# Fitting a Nanobody to a PIN Domain Surface

A protein surface that mixes hydrophobic side chains with charged ones poses a chemical problem: a binder must cover the nonpolar atoms while leaving the polar groups either a partner or access to water. The target here, a PIN domain-containing protein from Pseudomonadota, presents such a mixture across its helices and adjoining loops.

Target sequence: MKAVDTNIIVRYVTQDDPSQSPIAEHFLLTNECFISDTVLLETAWVLRSSYRMRRKDLAATLRDILRLPSVCVADRDLVEWAIHRFEAGADFADMMHILGGRDTDGFVSFETNLAGLAGSSSPIPVETLA

Starting nanobody (VHH) sequence: QLQLQESGPGLVKPSETLSLTCTVSGGSVSTIFYRWSWIRQPPGKGLEWIGHINLFFITKYNPSLENRVTISVDTSKNQFSLKLSSVTAADTAVYYCARTYGTSRNPLLFDYRGQGTLVTVSS

Here is the predicted structure of the unmutated complex.
């Protein structure tokens, strides 16, 4: 199993580079690949900012990446929770930060709406600091 | 079950633009695993690949047609479309929309195809 950087994923899913996209595709289809939380977050940012993706299309793309048989992530259920909340309107980075704190007593923020955006299935309590 | 349906005028005048839409039902165009393709078959000839588009708006066209072809995708309507400009009688064909594999190097290899629509270029 090998960890892959953001551009390996982006070249594969977009097929936008006639040289690198076939190489990335072959690697991802023939090797066990690990995608870290930070690489997944960067991938989402790149796809949204560089390819002008609608929220629903980006959520569908992230789900498709997780469905690749060669892809592993640290906690699939929590990543799927983050994608679901993102599709429903939450910021993806915020959801990924909350899941990054999954082994703690809670996630603290000044953002008053964050607890509602994380929802009742949040892995940890979300507390607004006042 | 996934279904593809071509729609558009069956008769186009020479020098005008042929315009077709493919409506996808029973599945979504928002997938990384497939490309959304246009293919045609002129009378008495084999299949000719026109081009394809993916979710990220990345297109690839048959080099013989690329100066006249535009393919687009609208994920909110679950549709993709073809425009072929400056048509002549040589563009008379049955036009098909198809879902082709994103990993395939064969541009005619599909798993779902529409029924096809005849477009005649005539005065």
């Amino acid at each position: 199993m090998k960890a892959v950087d953001t551009n390996i994923i982006v070249r594969y899913v977009t097929q936008d580079d006639p040289s690198q996209s076939p190489i990335a595709e072959h690697f991802l289809l023939t090797n066990e690949c690990f995608i870290s939380d930070t690489v997944l977050l960067e991938t989402a940012w790149v796809l949204r900012s560089s390819y002008r993706m609608r929220r629903k299309d980006l959520a569908a793309t992230l789900r498709d990446i997780l469905r690749l048989p060669s892809v592993c992530v640290a906690d699939r259920d929590l990543v799927e929770w983050a994608i679901h909340r993102f599709e429903a309107g939450a910021d993806f980075a915020d959801m990924m930060h909350i899941l990054g704190g999954r082994d703690t007593d809670g996630f603290v923020s000044f953002e008053t709406n964050l607890a509602g955006l994380a929802g009742s299935s949040s892995p940890i309590p979300v507390e607004t600091l006042a | 079950q996934l279904q593809l349906q071509e729609s558009g005028p069956g008769l186009v005048k020479p020098s005008e633009t042929l315009s077709l839409t493919c409506t996808v039902s029973g599945g979504s165009v928002s997938t990384i695993f497939y490309r959304w393709s246009w293919i045609r078959q002129p009378p008495g000839k084999g299949l000719e690949w026109i081009g394809h588009i993916n979710l990220f708006f990345i297109t690839k066209y048959n080099p013989s047609l690329e100066n006249r072809v535009t393919i687009s995708v609208d994920t909110s309507k679950n549709q993709f479309s073809l425009k072929l400009s400056s048509v002549t009688a040589a563009d008379t064909a049955v036009y098909y929309c198809a879902r082709t594999y994103g990993t395939s190097r064969n541009p005619l290899l599909f798993d779902y195809r529409g029924q096809g629509t005849l477009v005649t270029v005539s005065s």

All structures and binding outcomes here are computed rather than measured. Each candidate is compared with the incumbent, the best design so far. Residues are numbered sequentially along each chain, not by an antibody scheme.

## 1. T31K

I'd call T31K a heavy loser for predicted binding. In the incumbent, T31 of the binder's CDR1 loop hydrogen-bonds to D64 on a target helix. With lysine there, the complex cannot be modelled with confidence. A positive charge looks attractive opposite an aspartate, but lysine may be too long for a spot that threonine's short hydroxyl side chain already reaches.

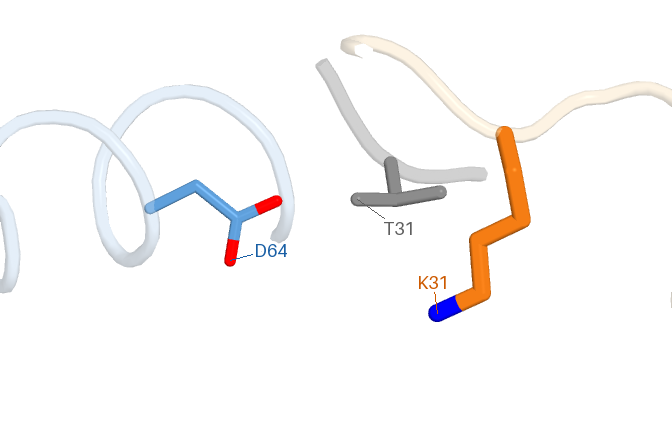
T31K is shown with the old side chain in gray, the new one in orange and target D64 in blue. These views use one predicted model apiece and draw its polar contacts as dashes; only those that persist from model to model count as bonds in the text.

## 2. S30Y

Taken alone, the S30Y variant is predicted to bind far less tightly than the incumbent. S30, in CDR1, rests against target D57 and hydrogen-bonds to it, whereas the variant finds no convincing placement. Tyrosine retains a hydroxyl but carries it beyond a bulky ring, probably too far out to reproduce that bond.

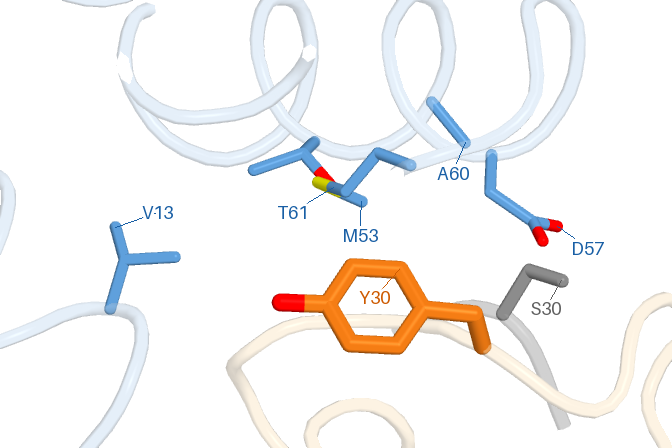
S30Y is shown with target V13, M53, D57, A60 and T61.

## 3. G102E

The next mutation is G102E, and the result is a far looser predicted binder. G102, in CDR3, only grazes target E25, yet replacing it leaves no reliable model of the complex. Repulsion between the new glutamate and target E25 is a plausible cause, as is the added bulk.

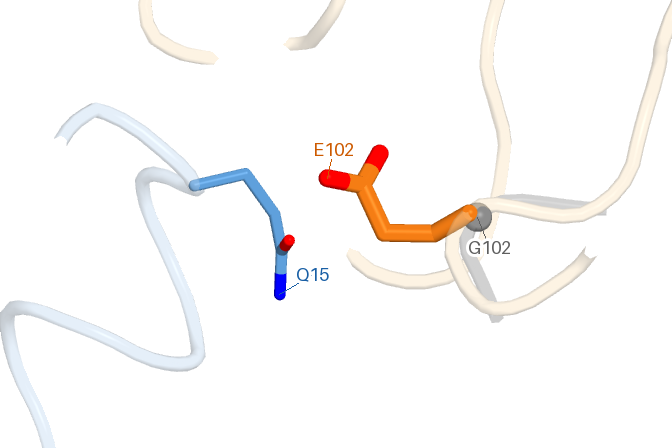
G102E is overlaid on the earlier design's pose, with target Q15.

## 4. F56H

I'd expect F56H to lose binding by a wide margin. F56, in CDR2, nestles among target V13, T14, L47, Y51, M53 and T61, and the histidine variant cannot be placed confidently. Histidine is aromatic but smaller and more polar, which likely makes it a poor match for this largely nonpolar pocket.

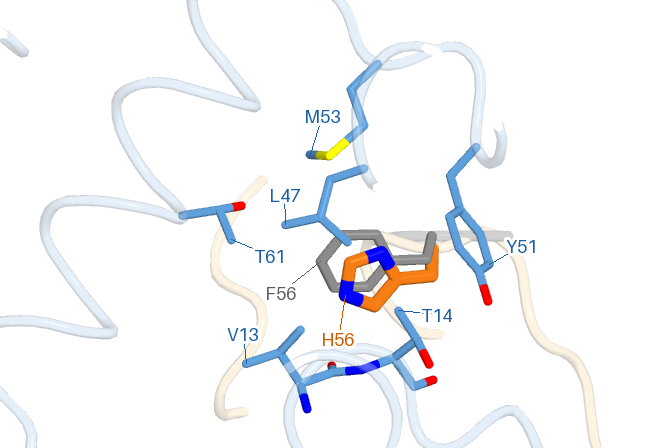
F56H is overlaid on the earlier design's pose, among target V13, T14, L47, Y51, M53 and T61.

## 5. G102S

On its own, G102S is predicted to bind more tightly than the incumbent. The contacts do not explain the gain: glycine brushes target E25, serine makes no persistent contact, and binder L55 stops packing against target D57. Serine may instead limit the flexibility of CDR3 without the charge and bulk of glutamate. G102S is carried forward.

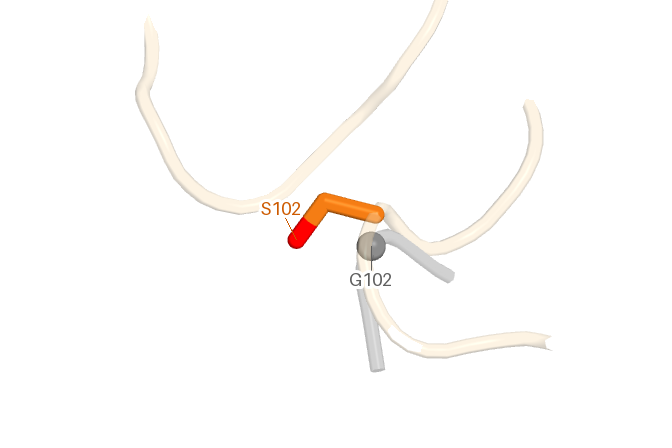
G102S is shown with no target residue near enough to draw.

## 6. F56A

With F56A under evaluation, the model gives a much weaker binder than the new incumbent. The phenyl ring lies against target V13, T14, Y51, M53 and T61, and without it no dependable complex emerges. Alanine is nonpolar, but its methyl group presumably leaves most of the pocket empty.

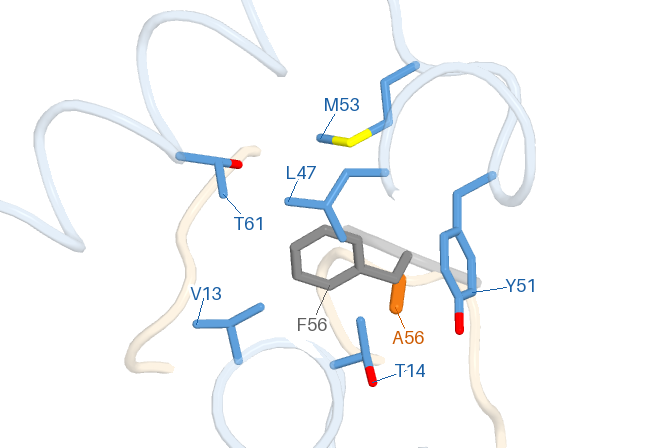
F56A is overlaid on the earlier design's pose, among target V13, T14, L47, Y51, M53 and T61.

## 7. N54Q

I'd call N54Q a large predicted loss for binding. N54, in CDR2, hydrogen-bonds to the backbone of target T14, while the glutamine variant has no trustworthy bound arrangement. The amide chemistry is unchanged, so reach is the likely problem: a backbone partner has little freedom to accommodate an extra methylene.

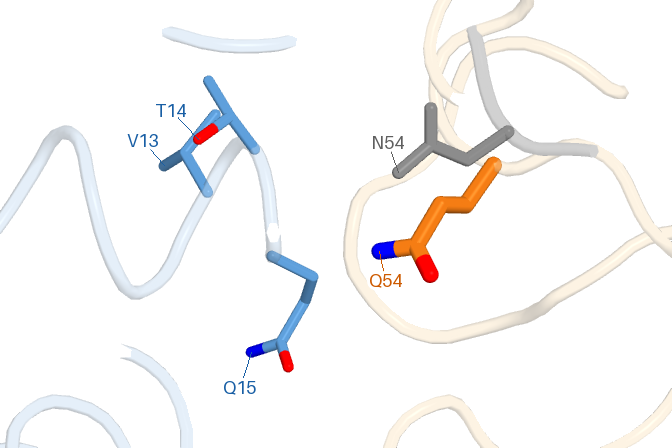
N54Q is shown with target V13, T14 and Q15.

## 8. I32Y

Taken alone, I32Y is expected to bind much less tightly than the incumbent. In CDR1, I32 packs against target V13, T61 and D64, and its backbone hydrogen-bonds to that same aspartate. The variant does not settle convincingly on the target. Tyrosine's long ring may crowd the helix and displace the backbone bond as well.

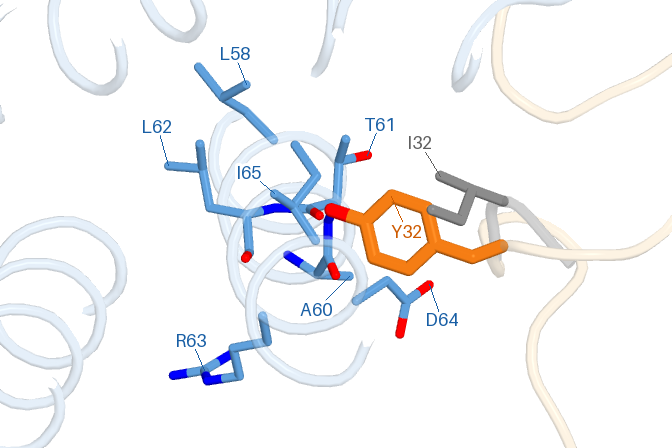
I32Y is overlaid on the earlier design's pose, with target residues including T61, D64 and I65.

## 9. S30Y with S102 present

Here S30Y is evaluated on the G102S background, and the result is a far looser predicted binder. The incumbent's S30 still hydrogen-bonds to target D57, and tyrosine again leaves the binding mode uncertain. The change in CDR3 does not appear to make CDR1 more tolerant of this ring.

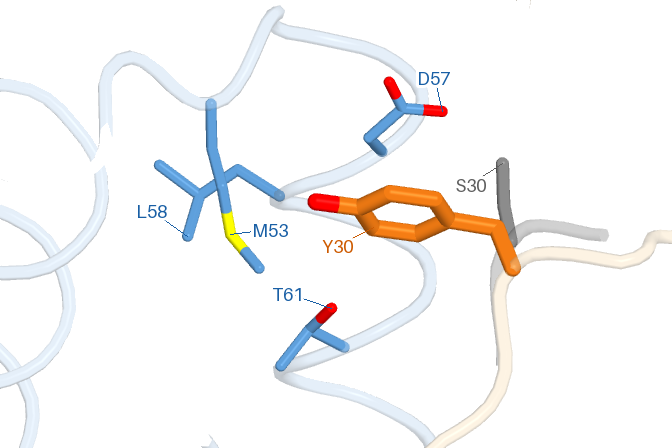
S30Y is shown with target M53, D57, L58 and T61.

## 10. S30K

I'd rate S30K far below the incumbent for predicted binding. It removes the hydroxyl that bonds to target D57, and no reliable complex is modelled. Lysine could in principle form a salt bridge there, but its length, or the nearby positive charge of target R54, may prevent it. As at binder position 31, opposite charge alone seems insufficient.

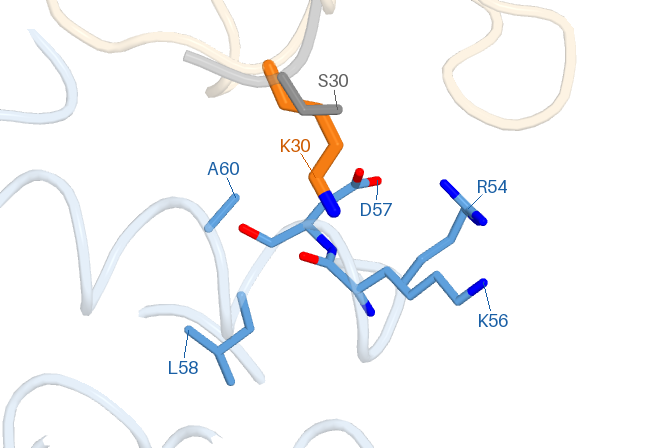
S30K is overlaid on the earlier design's pose, with target R54, K56, D57, L58 and A60.

## 11. F57G

As a single further change, F57G is predicted to bind more tightly than the incumbent. F57, in CDR2, only skims target Y51. Glycine has no lasting target contact, and binder T103 loses its packing against target E25, so the contacts do not account for the improvement. Glycine may let the loop turn more comfortably around binder F56, or simply remove an underused ring. The incumbent now carries F57G/G102S.

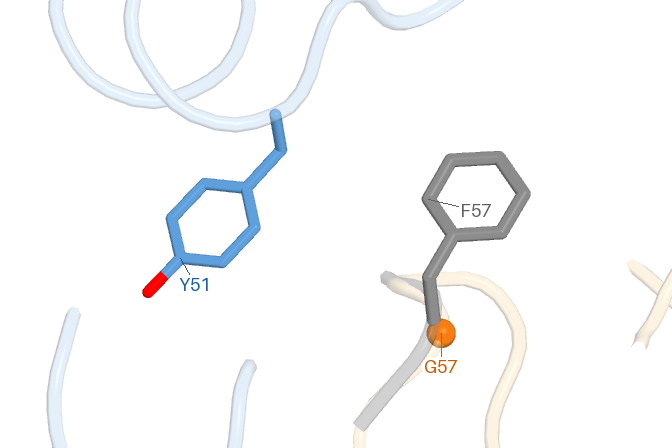
F57G is shown with target Y51.

## 12. F56H with G57 and S102 present

This candidate places F56H beside the new glycine, and it is modelled as a far weaker binder. The incumbent's F56 still sits against target V13, T14, Y51, M53 and T61, and histidine again yields no credible placement. The pocket's apparent preference for a large nonpolar ring survives the change next door.

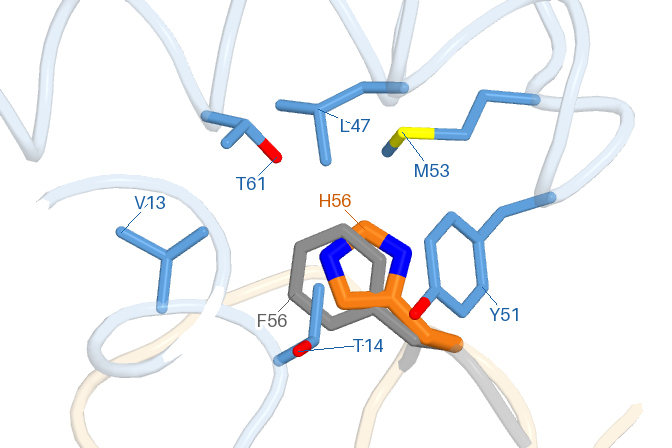
F56H is overlaid on the earlier design's pose, among target V13, T14, L47, Y51, M53 and T61.

## 13. F33I

I'd call F33I a loser for predicted binding, and by a long way. F33, in CDR1, lies against target D64 and L68, whereas isoleucine keeps no consistent contact with the target. Both side chains are hydrophobic, but the shorter, branched one probably lacks the reach and flat face needed to cover this patch.

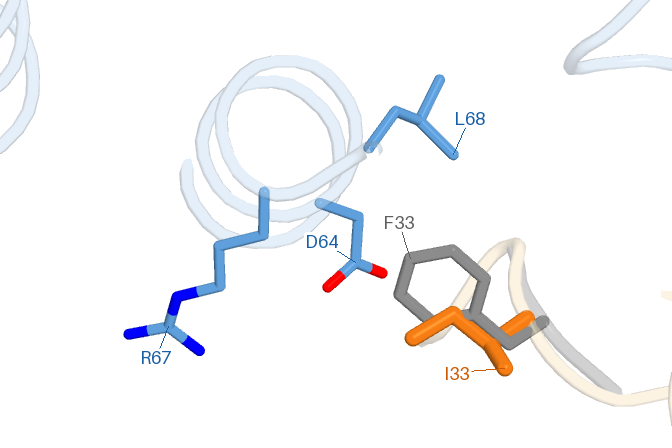
F33I is shown with target D64, R67 and L68.

## 14. S102A

Taken alone, the S102A variant is expected to bind about as tightly as the incumbent. In this background, serine and alanine alike make only glancing contact with target E25. The hydroxyl thus seems dispensable, which fits the idea that a small, uncharged side chain helps by shaping CDR3. The incumbent keeps S102.

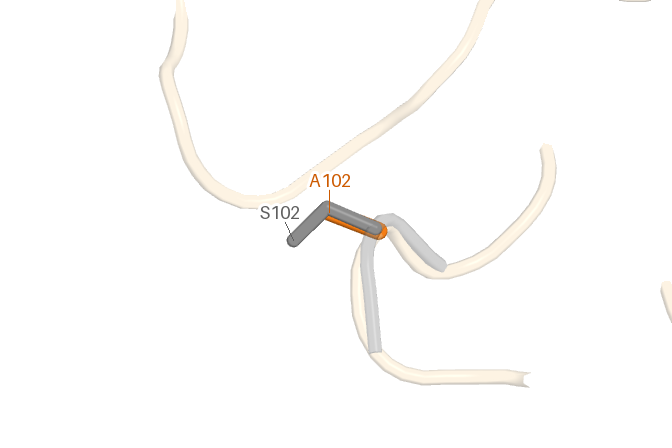
S102A is shown with no target residue near enough to draw.

## 15. I58N

The mutation under evaluation is I58N, and the predicted binding roughly matches the incumbent's. I58, in CDR2, packs against target D16. Asparagine preserves that contact and adds hydrogen bonds to target Y51 and the backbone of target T14, while binder T103 again meets target E25. The cost of stripping water from the amide may cancel the benefit of the new bonds. I58 is retained.

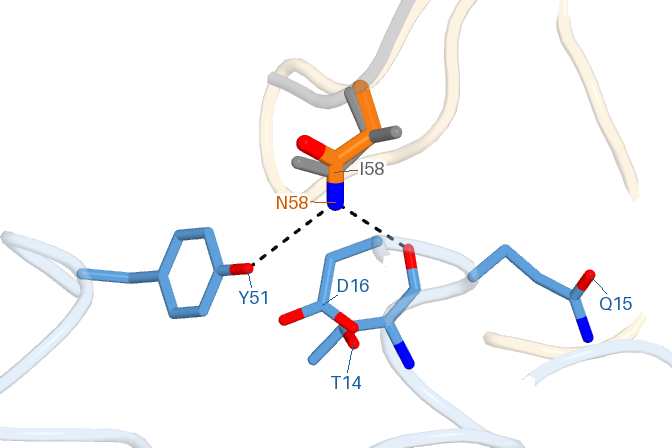
I58N is shown with target T14, Q15, D16 and Y51.

## 16. I58G

I'd expect I58G to be a severe loss for binding. It deletes the side chain that rests on target D16, and the complex is no longer confidently modelled. Because isoleucine and asparagine both serve, this position probably needs some bulk or backbone restraint more than a particular polarity.

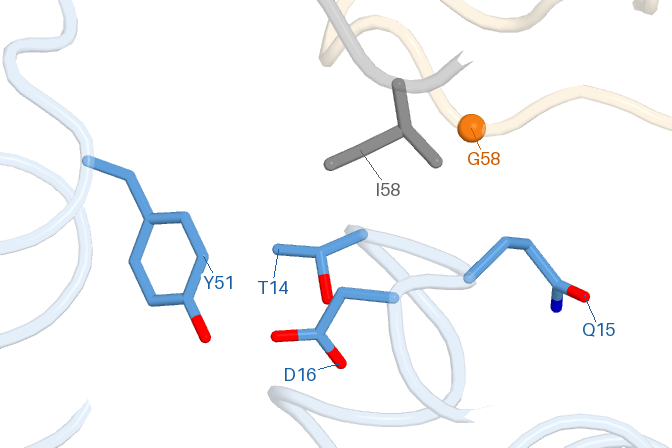
I58G is shown with target T14, Q15, D16 and Y51.

## 17. S30I

By itself, S30I is predicted to bind less tightly than the incumbent. Isoleucine packs against target D57 but cannot supply serine's hydrogen bond. Elsewhere, binder I32, F56 and T103 gain packing against target L68, L47 and E25, respectively. In exchange, binder T31 loses its hydrogen bond to target D64, and binder I32 and T75 lose their packing against target T61 and D57. The interface appears to shift, with the new packing failing to repay what is lost.

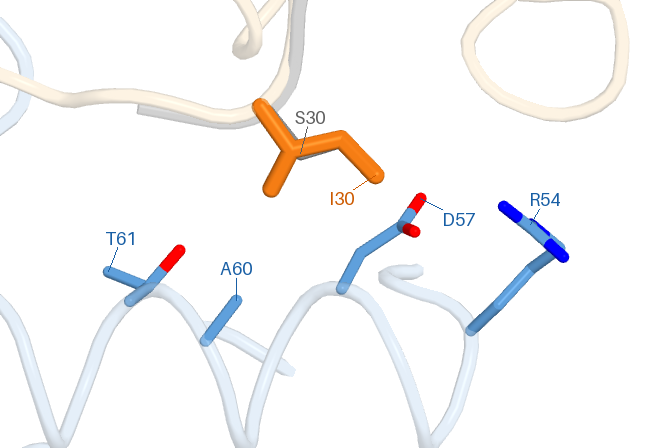
S30I is shown with target R54, D57, A60 and T61.

## The best design and what the target favors

The best design in the series carries F57G/G102S. It is predicted to bind far better than the start, and its interface is modelled with confidence.

Final sequence: QLQLQESGPGLVKPSETLSLTCTVSGGSVSTIFYRWSWIRQPPGKGLEWIGHINLFGITKYNPSLENRVTISVDTSKNQFSLKLSSVTAADTAVYYCARTYSTSRNPLLFDYRGQGTLVTVSS

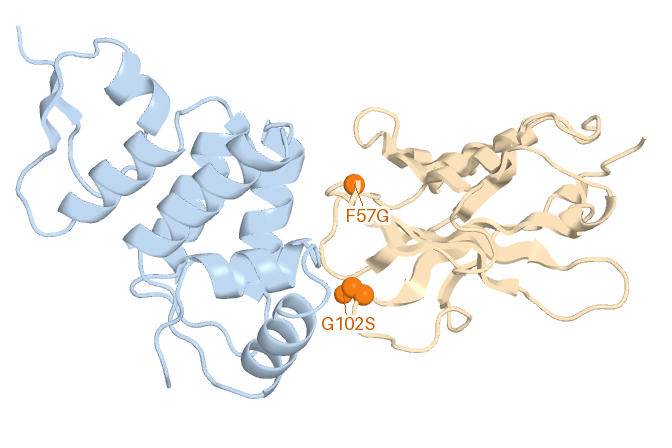
The final complex shows the target in pale blue and the binder in pale orange, with orange spheres marking F57G and G102S.

The predictions favor a hydrophobic center built from binder I32, F33 and F56. F56 supplies a large nonpolar ring for the pocket around target V13, Y51 and M53. I32 fits a compact aliphatic side chain against target V13 and T61, and F33 reaches target L68 with an aromatic face.

Around this center, they favor short polar side chains: binder S30 for target D57, binder T31 for target D64, and binder N54 for the backbone of target T14. In the binder's framework, T75 hydrogen-bonds to target R54 and D57, and S76 rests against that arginine, although neither position is varied here.

At the margins, the binder fares well with glycine at 57, isoleucine or asparagine at 58, and serine or alanine at 102. The predictions argue against lysine at binder positions 30 and 31, bulky replacements at 30 and 32, a longer amide at 54, loss of the phenyl ring at 33 or 56, glycine at 58 and glutamate at 102. They favor keeping the closely fitted central contacts and adjusting the loop positions that scarcely meet the target.